The target is a DUF3617 family protein from Sphingomonas: MLKTITSLAALGAAALLAAAPASAAPLSGWYGKFVWEEALGRIGGEGRDGVAIFVTHTLTLGPSAGSTGCRIDAEGYQTDRHWKCTATPEMGTVIIKLFKLRPTDPGRGVSGTRLFRITRGESGLVTRLESYDATSDTSPRSGRLFSRVG

The starting design is a 92-residue minibinder: MRKSKKKGDYEVVVEYNPPEPPKVRVYKNGEEYLFLQVEDDELELDPQFDDDGVSVAIHARLEDGKLRVVVRIYERKDGKPTLRETFELEVS

Co-folded model of the target and the binder:
Amino acid sequence: MLKTITSLAALGAAALLAAAPASAAPLSGWYGKFVWEEALGRIGGEGRDGVAIFVTHTLTLGPSAGSTGCRIDAEGYQTDRHWKCTATPEMGTVIIKLFKLRPTDPGRGVSGTRLFRITRGESGLVTRLESYDATSDTSPRSGRLFSRVG
Amino acid sequence: MRKSKKKGDYEVVVEYNPPEPPKVRVYKNGEEYLFLQVEDDELELDPQFDDDGVSVAIHARLEDGKLRVVVRIYERKDGKPTLRETFELEVS
């Protein structure tokens, strides 16, 4: 019974893993939307009287993401940023770089600055922030930050 | 309208079907590697040499219904960025 359930689960997990972590996946395999909800703590006190505050970081990849097929939106507590980017795959990783046509375009840094990368891991996506800043100095800069939502 | 060129491990495909924006795709070893579309009259991606792998530069300009695209592909060889391929395509 347990071995049969484990075998079915392992077979199902293997099938899901084979579908999810496509080796040398093309860029189109990364198309979609990825969200990182960065918790910033609370304001107005603890408990019921306080309000939890967040910044939601959204990475959109594909033709719907604008001219470069890559857009990063950060929206939430005192934050409203919308940057263009480029995305290129490298084995099980997608590398996200800032895109600016003009130096005055939105984005911190020069065009081509590496912002972050997302890698397919054994149990999900792992983000490593490079030049992309979290809103809070105490937020993690790597781990399960961006998750696919579409 | 669609044009493509293949050189070595790379292929560049340009599509221009108004009213949709022109699209530029770069393939590496037969797999989609980079996608851009020209939403204004010009798109320029400068090469970024801070990676250990492939760097792609693209200049696309749409003038008078004619789309011109230049793609340059660089690879590091012995730690030095080296131009591997240049693509020039025109679709009207």
């Amino acid at each position: 019974m347990l071995k049969t359930i484990t075998s079915l689960a392992a077979l199902g997990a293997a099938a899901l893993l084979a579908a999810a972590p496509a080796s040398a996946a093309p860029l189109s395999g990364w198309y979609g939307k990825f969200v990182w909800e960065e918790a910033l703590g609370r304001i107005g006190g603890e408990g019921r009287d306080g309000v939890a505050i967040f910044v939601t970081h959204t990475l959109t990849l594909g033709p719907s993401a604008g001219s470069t097929g890559c857009r990063i939106d950060a929206e939430g507590y005192q934050t409203d940023r919308h940057w263009k980017c480029t995305a290129t795959p490298e084995m099980g990783t997608v590398i996200i770089k800032l895109f600016k046509l003009r130096p005055t375009d939105p984005g911190r840094g020069v065009s081509g600055t590496r912002l972050f990368r997302i890698t397919r891991g054994e149990s999900g996506l792992v983000t490593r922030l490079e030049s992309y800043d979290a809103t809070s100095d105490t937020s993690p800069r790597s781990g399960r930050l961006f998750s696919r939502v579409g | 309208m669609r044009k493509s060129k293949k050189k070595g491990d790379y292929e560049v495909v340009v599509e221009y079907n108004p009213p949709e924006p022109p699209k530029v795709r770069v393939y590496k070893n037969g797999e989609e590697y980079l996608f851009l579309q020209v939403e204004d009259d010009e798109l320029e991606l400068d090469p970024q040499f801070d990676d250990d792998g492939v760097s792609v530069a693209i200049h696309a300009r749409l003038e008078d219904g004619k789309l011109r695209v230049v793609v340059r592909i660089y690879e590091r060889k012995d730690g030095k960025p080296t131009l591997r391929e240049t693509f020039e395509l025109e679709v009207s």

The binder's fourth strand runs past target Pro26, Leu27, Thr88 and the loop from Pro63 to Gly69. Its fifth strand meets target Phe99, and the following loop reaches target Ser111, Gly112 and the positively charged Lys97 and Arg114. The structures here are computed rather than measured, so every effect on binding is a prediction. Each round edits the best design so far, the incumbent.

## Round 1: Leu43Tyr

Against the target, Leu43Tyr makes for a worse predicted binder. On the fifth strand, leucine and tyrosine alike only graze target Ser67 and Phe99. Elsewhere, binder Gln48 gains hydrogen bonds while binder Glu39 loses touch with target Gly66, a trade that does not clearly explain the loss.

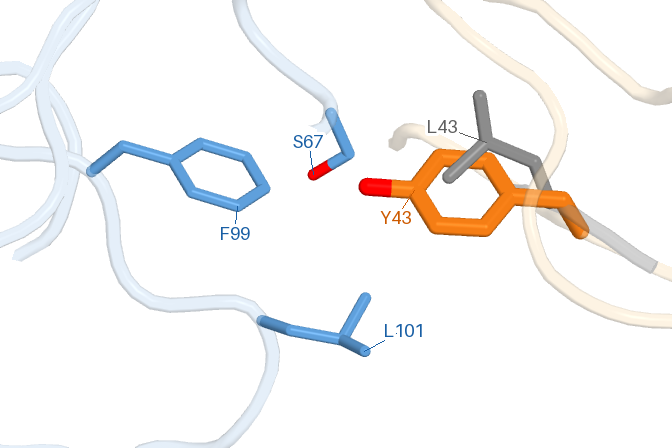
Leu43Tyr beside target Ser67, Phe99 and Leu101, with the old side chain gray, the new one orange and the target blue. Here and below, any dashes link polar atoms that lie close in one sampled model; the text goes by what most predictions agree on, which may be fewer bonds.

## Round 2: Glu42Asp and Asp50Leu

The predicted outcome for Glu42Asp with Asp50Leu, compared with the incumbent, is a large loss. Binder Glu42 has no lasting target contact, and Asp50 only brushes target Lys97, Gly112 and Arg114. The variant cannot be placed reliably. Losing a negative charge near that positive patch may matter, but neither substitution is isolated.

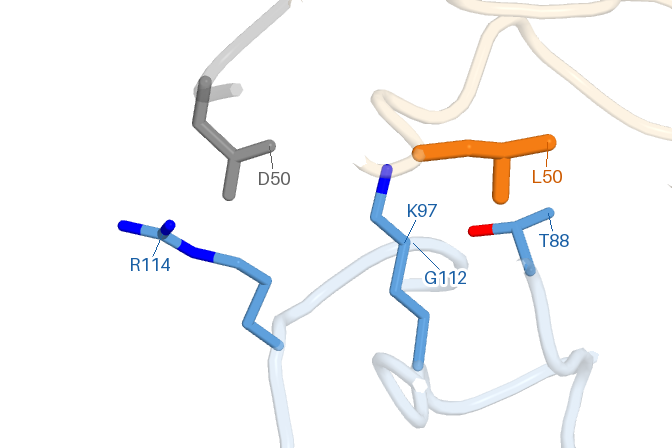
Asp50Leu overlaid on the earlier pose, near target Lys97 and Arg114.

## Round 3: Leu34Glu, Glu44Met and Gln48Lys

Leu34Glu, Glu44Met and Gln48Lys leave the modelled hold on the target far looser. In the incumbent, Leu34 rests against target Thr88, Glu44 skims target Phe99 and Leu101, and Gln48 hydrogen-bonds to the backbone of target Ser111. No dependable complex emerges to show which change in charge hurts.

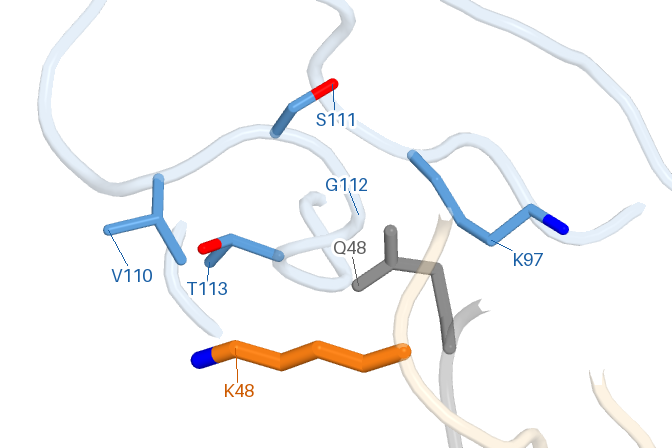
Gln48Lys with target Lys97, Ser111 and Gly112.

## Round 4: Phe35Ser and Asp50Tyr

So, Phe35Ser with Asp50Tyr versus the incumbent: the variant is predicted to bind far more weakly. The ring of binder Phe35 lies against target Pro63 and Gly69, a surface that a small, polar serine probably cannot cover. The variant's placement is uncertain, and Asp50Tyr may share the blame.

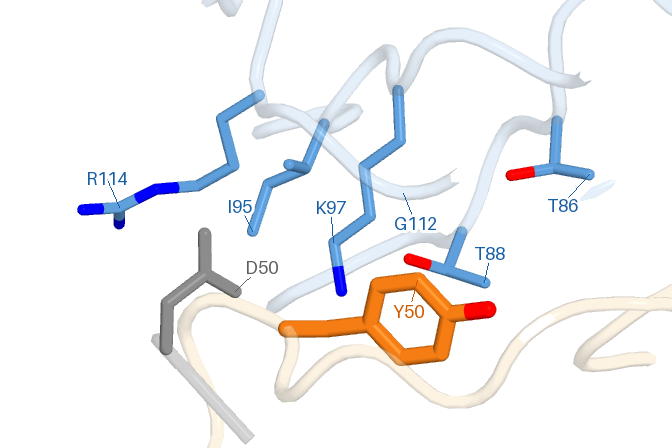
Asp50Tyr overlaid on the earlier pose, near target Thr88, Lys97 and Arg114.

## Round 5: Glu31Trp and Phe35Leu

With Glu31Trp and Phe35Leu, the design ranks far below the incumbent in predicted binding. Both alter the fourth strand, where Glu31 meets target Pro26 and Phe35 covers target Pro63 and Gly69. Added bulk at the first position or a missing ring at the second could explain why no convincing complex forms.

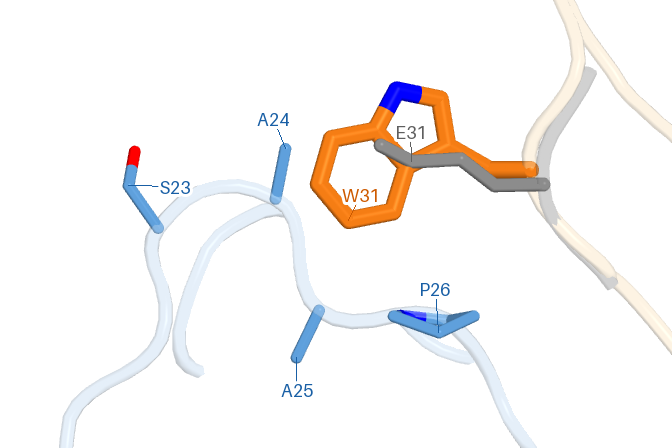
Glu31Trp overlaid on the earlier pose, beside target Ser23 through Pro26.

## Round 6: Asp50Glu and Leu67Val

Asp50Glu and Leu67Val make for a better predicted binder. Glu50 keeps the loop's negative charge but has no persistent target contact, where aspartate lightly touched target Lys97, Gly112 and Arg114. Position 67, on the binder's seventh strand, has none before or after. The contacts do not explain the gain, and both substitutions carry forward.

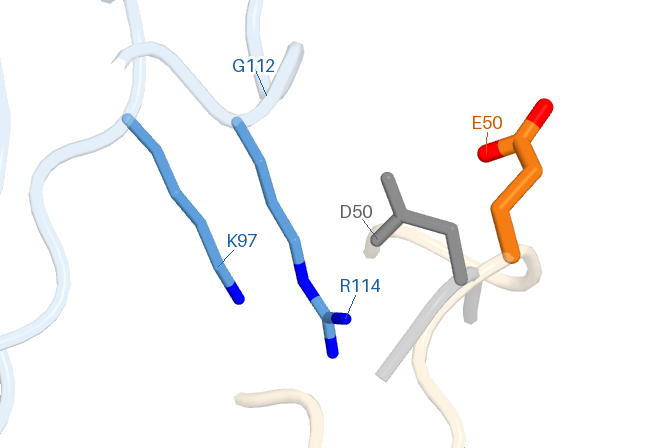
Asp50Glu with target Lys97, Gly112 and Arg114.

## Round 7: Phe35Ser, Glu44Val and Gln48Arg

For Phe35Ser, Glu44Val and Gln48Arg, the computed outcome against the new incumbent is a large loss. Binder Glu44 has little contact to lose, but the other changes remove the ring beside target Pro63 and the amide bonded to target Ser111. Without a trustworthy bound structure, their shares remain unknown.

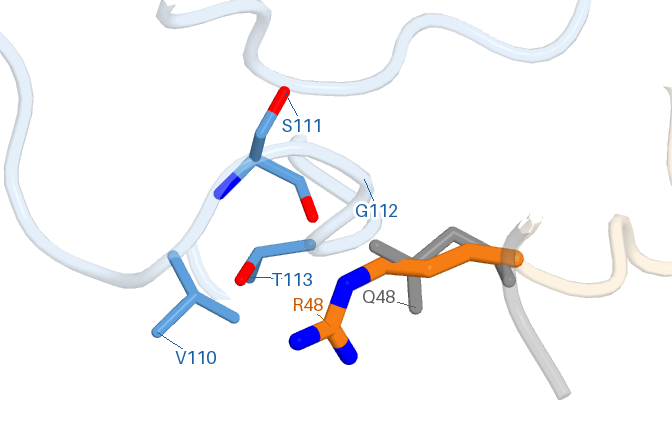
Gln48Arg overlaid on the earlier pose, beside target Val110 through Thr113.

## Round 8: Glu32Pro, Leu34Thr and Gln48Val

Glu32Pro, Leu34Thr and Gln48Val leave the predicted grip far looser than the incumbent's. Binder Glu32 pairs backbone to backbone with target Leu27 and hydrogen-bonds to target Tyr31. Proline lacks a backbone NH and suits strands poorly, so it may disrupt that pairing. However, the residues facing target Thr88 and Ser111 also change, and the variant has no clear placement.

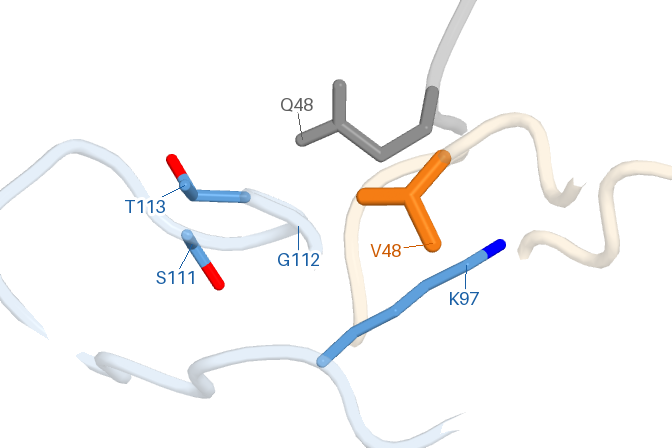
Gln48Val overlaid on the earlier pose, near target Lys97, Ser111 and Gly112.

## Round 9: Gln37Asn

Set against the incumbent, the Gln37Asn variant is expected to bind far more weakly. Gln37, on the binder's fourth strand, hydrogen-bonds to the backbone of target Pro63 and Gly66, while its own backbone pairs with target Ser67. Asparagine has the same amide on a shorter arm, and the variant finds no reliable seat, suggesting that reach matters.

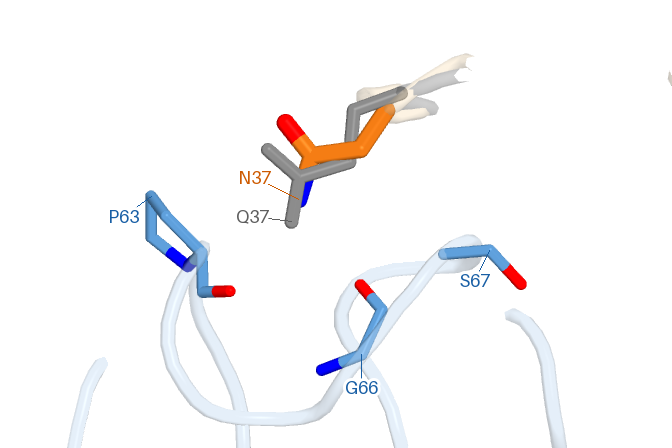
Gln37Asn overlaid on the earlier pose, with target Pro63, Gly66 and Ser67.

## Round 10: Phe35Leu

With Phe35Leu alone, predicted binding falls far below the incumbent's. Leucine remains hydrophobic, yet the bound arrangement becomes uncertain. Target Pro63 and Gly69 apparently favor a flat aromatic face over a branched chain. This substitution could by itself account for round 5.

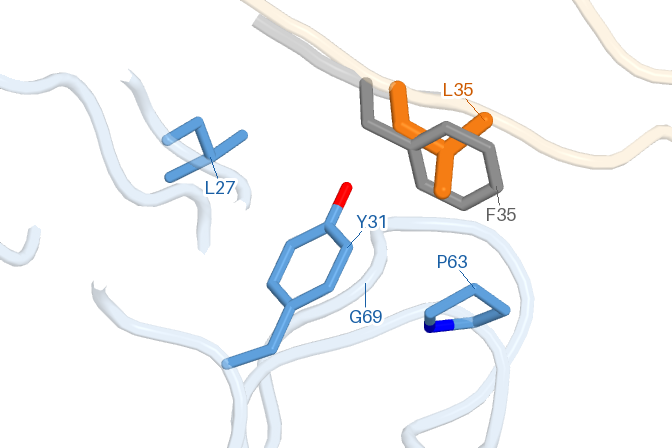
Phe35Leu among target Leu27, Tyr31, Pro63 and Gly69.

## Round 11: Gln37Tyr

Gln37Tyr makes for a far worse predicted binder. The amide that bonds to target Pro63 and Gly66 is gone, and no credible complex appears. Tyrosine can donate a hydrogen bond, but its rigid ring probably cannot reproduce glutamine's fit in this loop.

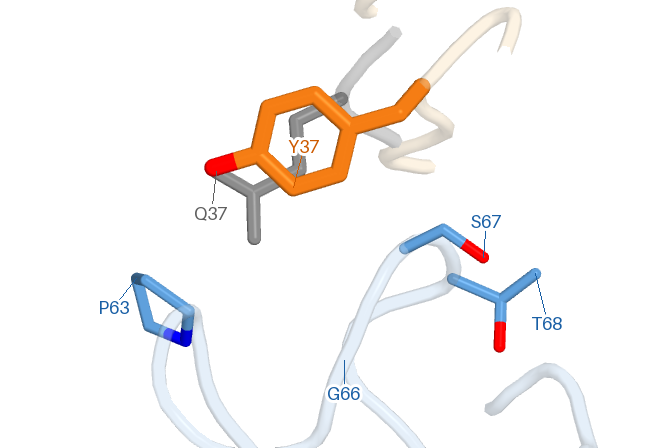
Gln37Tyr beside target Pro63, Gly66, Ser67 and Thr68.

## Round 12: Leu34Phe

The modelled outcome for Leu34Phe, relative to the incumbent, is a large loss. Where leucine rests against target Thr88, phenylalanine meets target Thr86 instead. Binder Leu43 also loses its contact with target Phe99, and binder Gln48 its bond to the backbone of target Ser111. The broad ring may nudge the wider interface out of place.

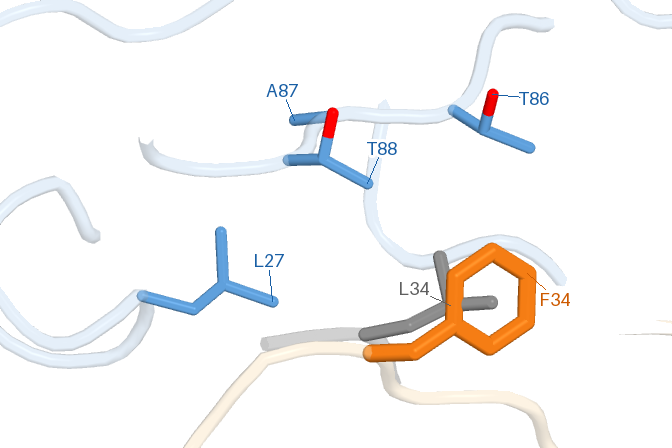
Leu34Phe with target Leu27, Thr86 and Thr88.

## Round 13: Gln37Tyr and Gln48Thr

Gln37Tyr and Gln48Thr leave the computed hold far looser. They replace the glutamines that bond to the target backbone at Pro63, Gly66 and Ser111, and the variant's position is unresolved. Gln37Tyr is already damaging alone, so we learn only that Gln48Thr does not rescue it.

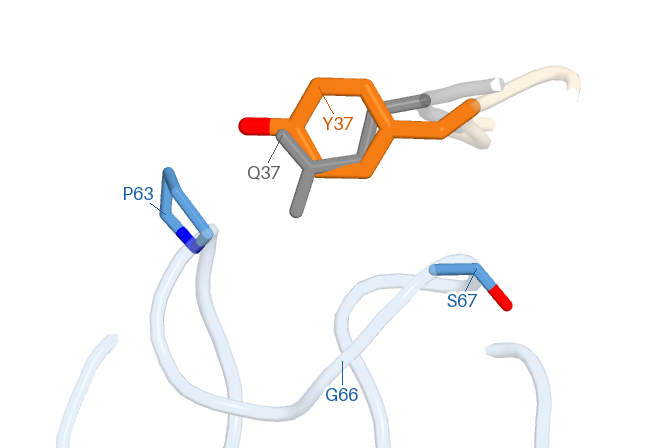
Gln37Tyr near target Pro63, Gly66 and Ser67.

## Round 14: Leu34Tyr

So, Leu34Tyr versus the incumbent: the variant is predicted to bind far more weakly. Another ring replaces the leucine against target Thr88, this time without a well-defined complex. Together with Leu34Phe, this suggests that the site accommodates rigid aromatic bulk poorly.

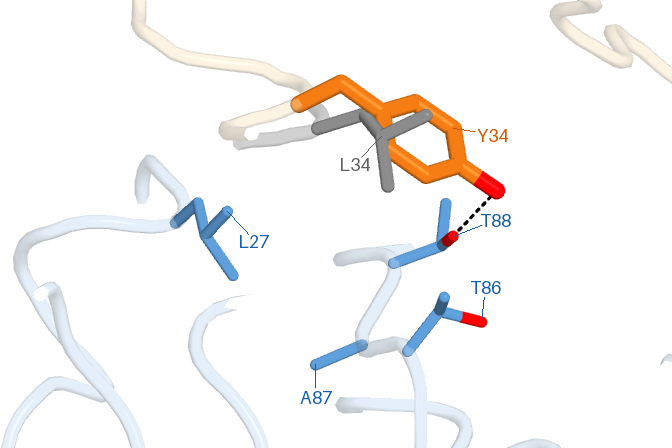
Leu34Tyr beside target Leu27 and Thr86 through Thr88.

## Round 15: Leu34Lys, Gln48Trp and Asp52Ser

With Leu34Lys, Gln48Trp and Asp52Ser, the design ranks above the incumbent in predicted binding. Slim, flexible Lys34 keeps the contact with target Thr88 and adds a hydrogen bond to it. Trp48 gives up glutamine's hydrogen bond but spreads its ring against target Lys97, Ser111 and Gly112. Where Asp52 only grazed target Arg114, Ser52 hydrogen-bonds to target Glu90, which an aspartate would tend to repel.

Elsewhere, binder Tyr33 gains a hydrogen bond to target Glu90, binder Leu43 settles against target Ser67, and the backbone of binder Phe49 bonds to target Lys97. No single substitution can take the credit, and all three carry forward.

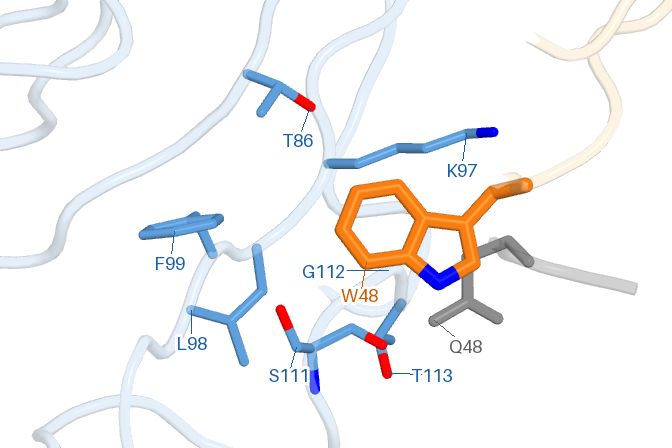
Gln48Trp with target Lys97, Phe99, Ser111 and Gly112.

## Round 16: Ser55Ala

Ser55Ala makes for a better predicted binder than the new incumbent. Neither side chain at this sixth-strand position keeps contact with the target, so the interface offers no explanation. An effect on the binder's own fold is possible. Ala55 carries forward.

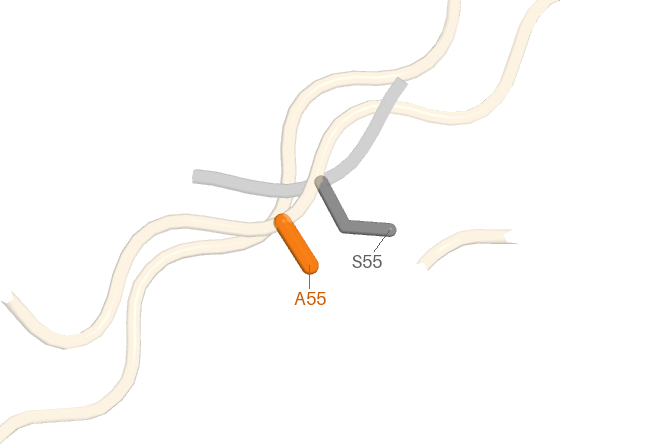
Ser55Ala, with no target residue close enough to draw.

## Round 17: Gln37Glu

The predicted outcome for Gln37Glu, compared with the incumbent, is a large loss. Glutamate keeps the backbone pairing and contact with target Ser67 but loses the hydrogen bonds to target Pro63 and Gly66. Binder Glu39 and Leu43 also lose contacts with that loop. Glutamate nearly matches glutamine in shape, so the likely cause is its charged carboxylate, which cannot donate hydrogen bonds to backbone carbonyls.

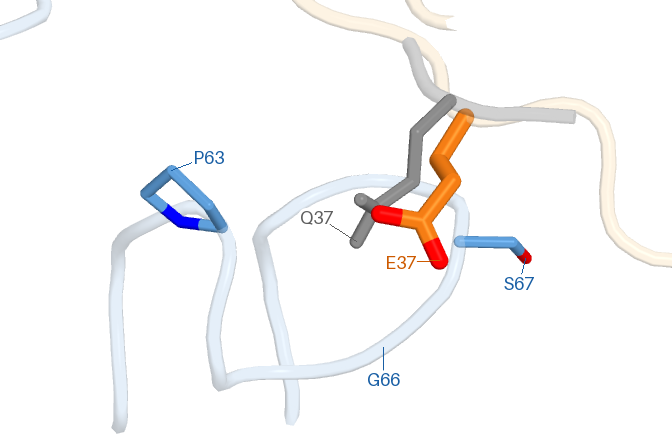
Gln37Glu with target Pro63, Gly66 and Ser67.

## What this target wants

The best design comes from round 16 and is predicted to bind far better than the start, with a confidently modelled interface. It carries Leu34Lys, Gln48Trp, Asp50Glu, Asp52Ser, Ser55Ala and Leu67Val: MRKSKKKGDYEVVVEYNPPEPPKVRVYKNGEEYKFLQVEDDELELDPWFEDSGVAVAIHARLEDGKVRVVVRIYERKDGKPTLRETFELEVS

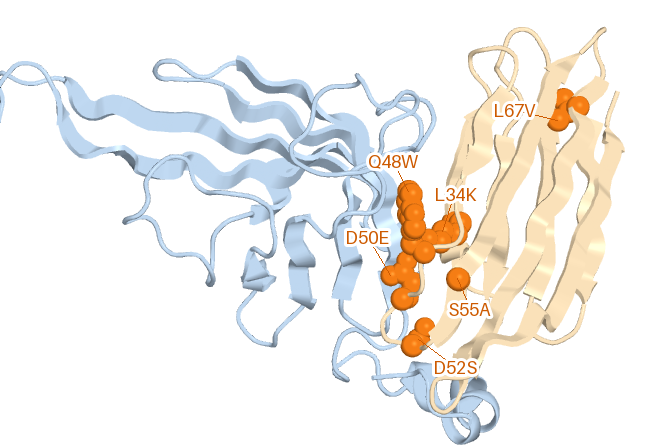
The final complex, with the target pale blue, the binder pale orange and side chains that differ from the start as orange spheres.

The predictions favor an interface carried by the binder's fourth strand, whose backbone pairs with target Leu27 and Ser67 at positions 32 and 37. The clearest side-chain preferences are phenylalanine's ring at 35, against target Pro63 and Gly69, and glutamine at 37, which appears to supply both the reach and the hydrogen-bond donor for that loop. At 34, leucine or flexible lysine suits target Thr88.

In the binder's loop, the favored combination is a broad tryptophan at 48, acids at 50 and 51, and a small, polar serine at 52. In the final model, Glu50 now hydrogen-bonds to target Thr88 and forms a salt bridge with target Lys97, despite lying near target Glu90, while Asp51 pairs with target Arg114 and Arg117. These loop residues, like Val67, are not tested individually, whereas Ala55 helps on its own without touching the target.

The predictions argue against phenylalanine or tyrosine at binder position 34, tyrosine at 43, removing the ring at 35, and trading Gln37 for a shorter, aromatic or acidic side chain.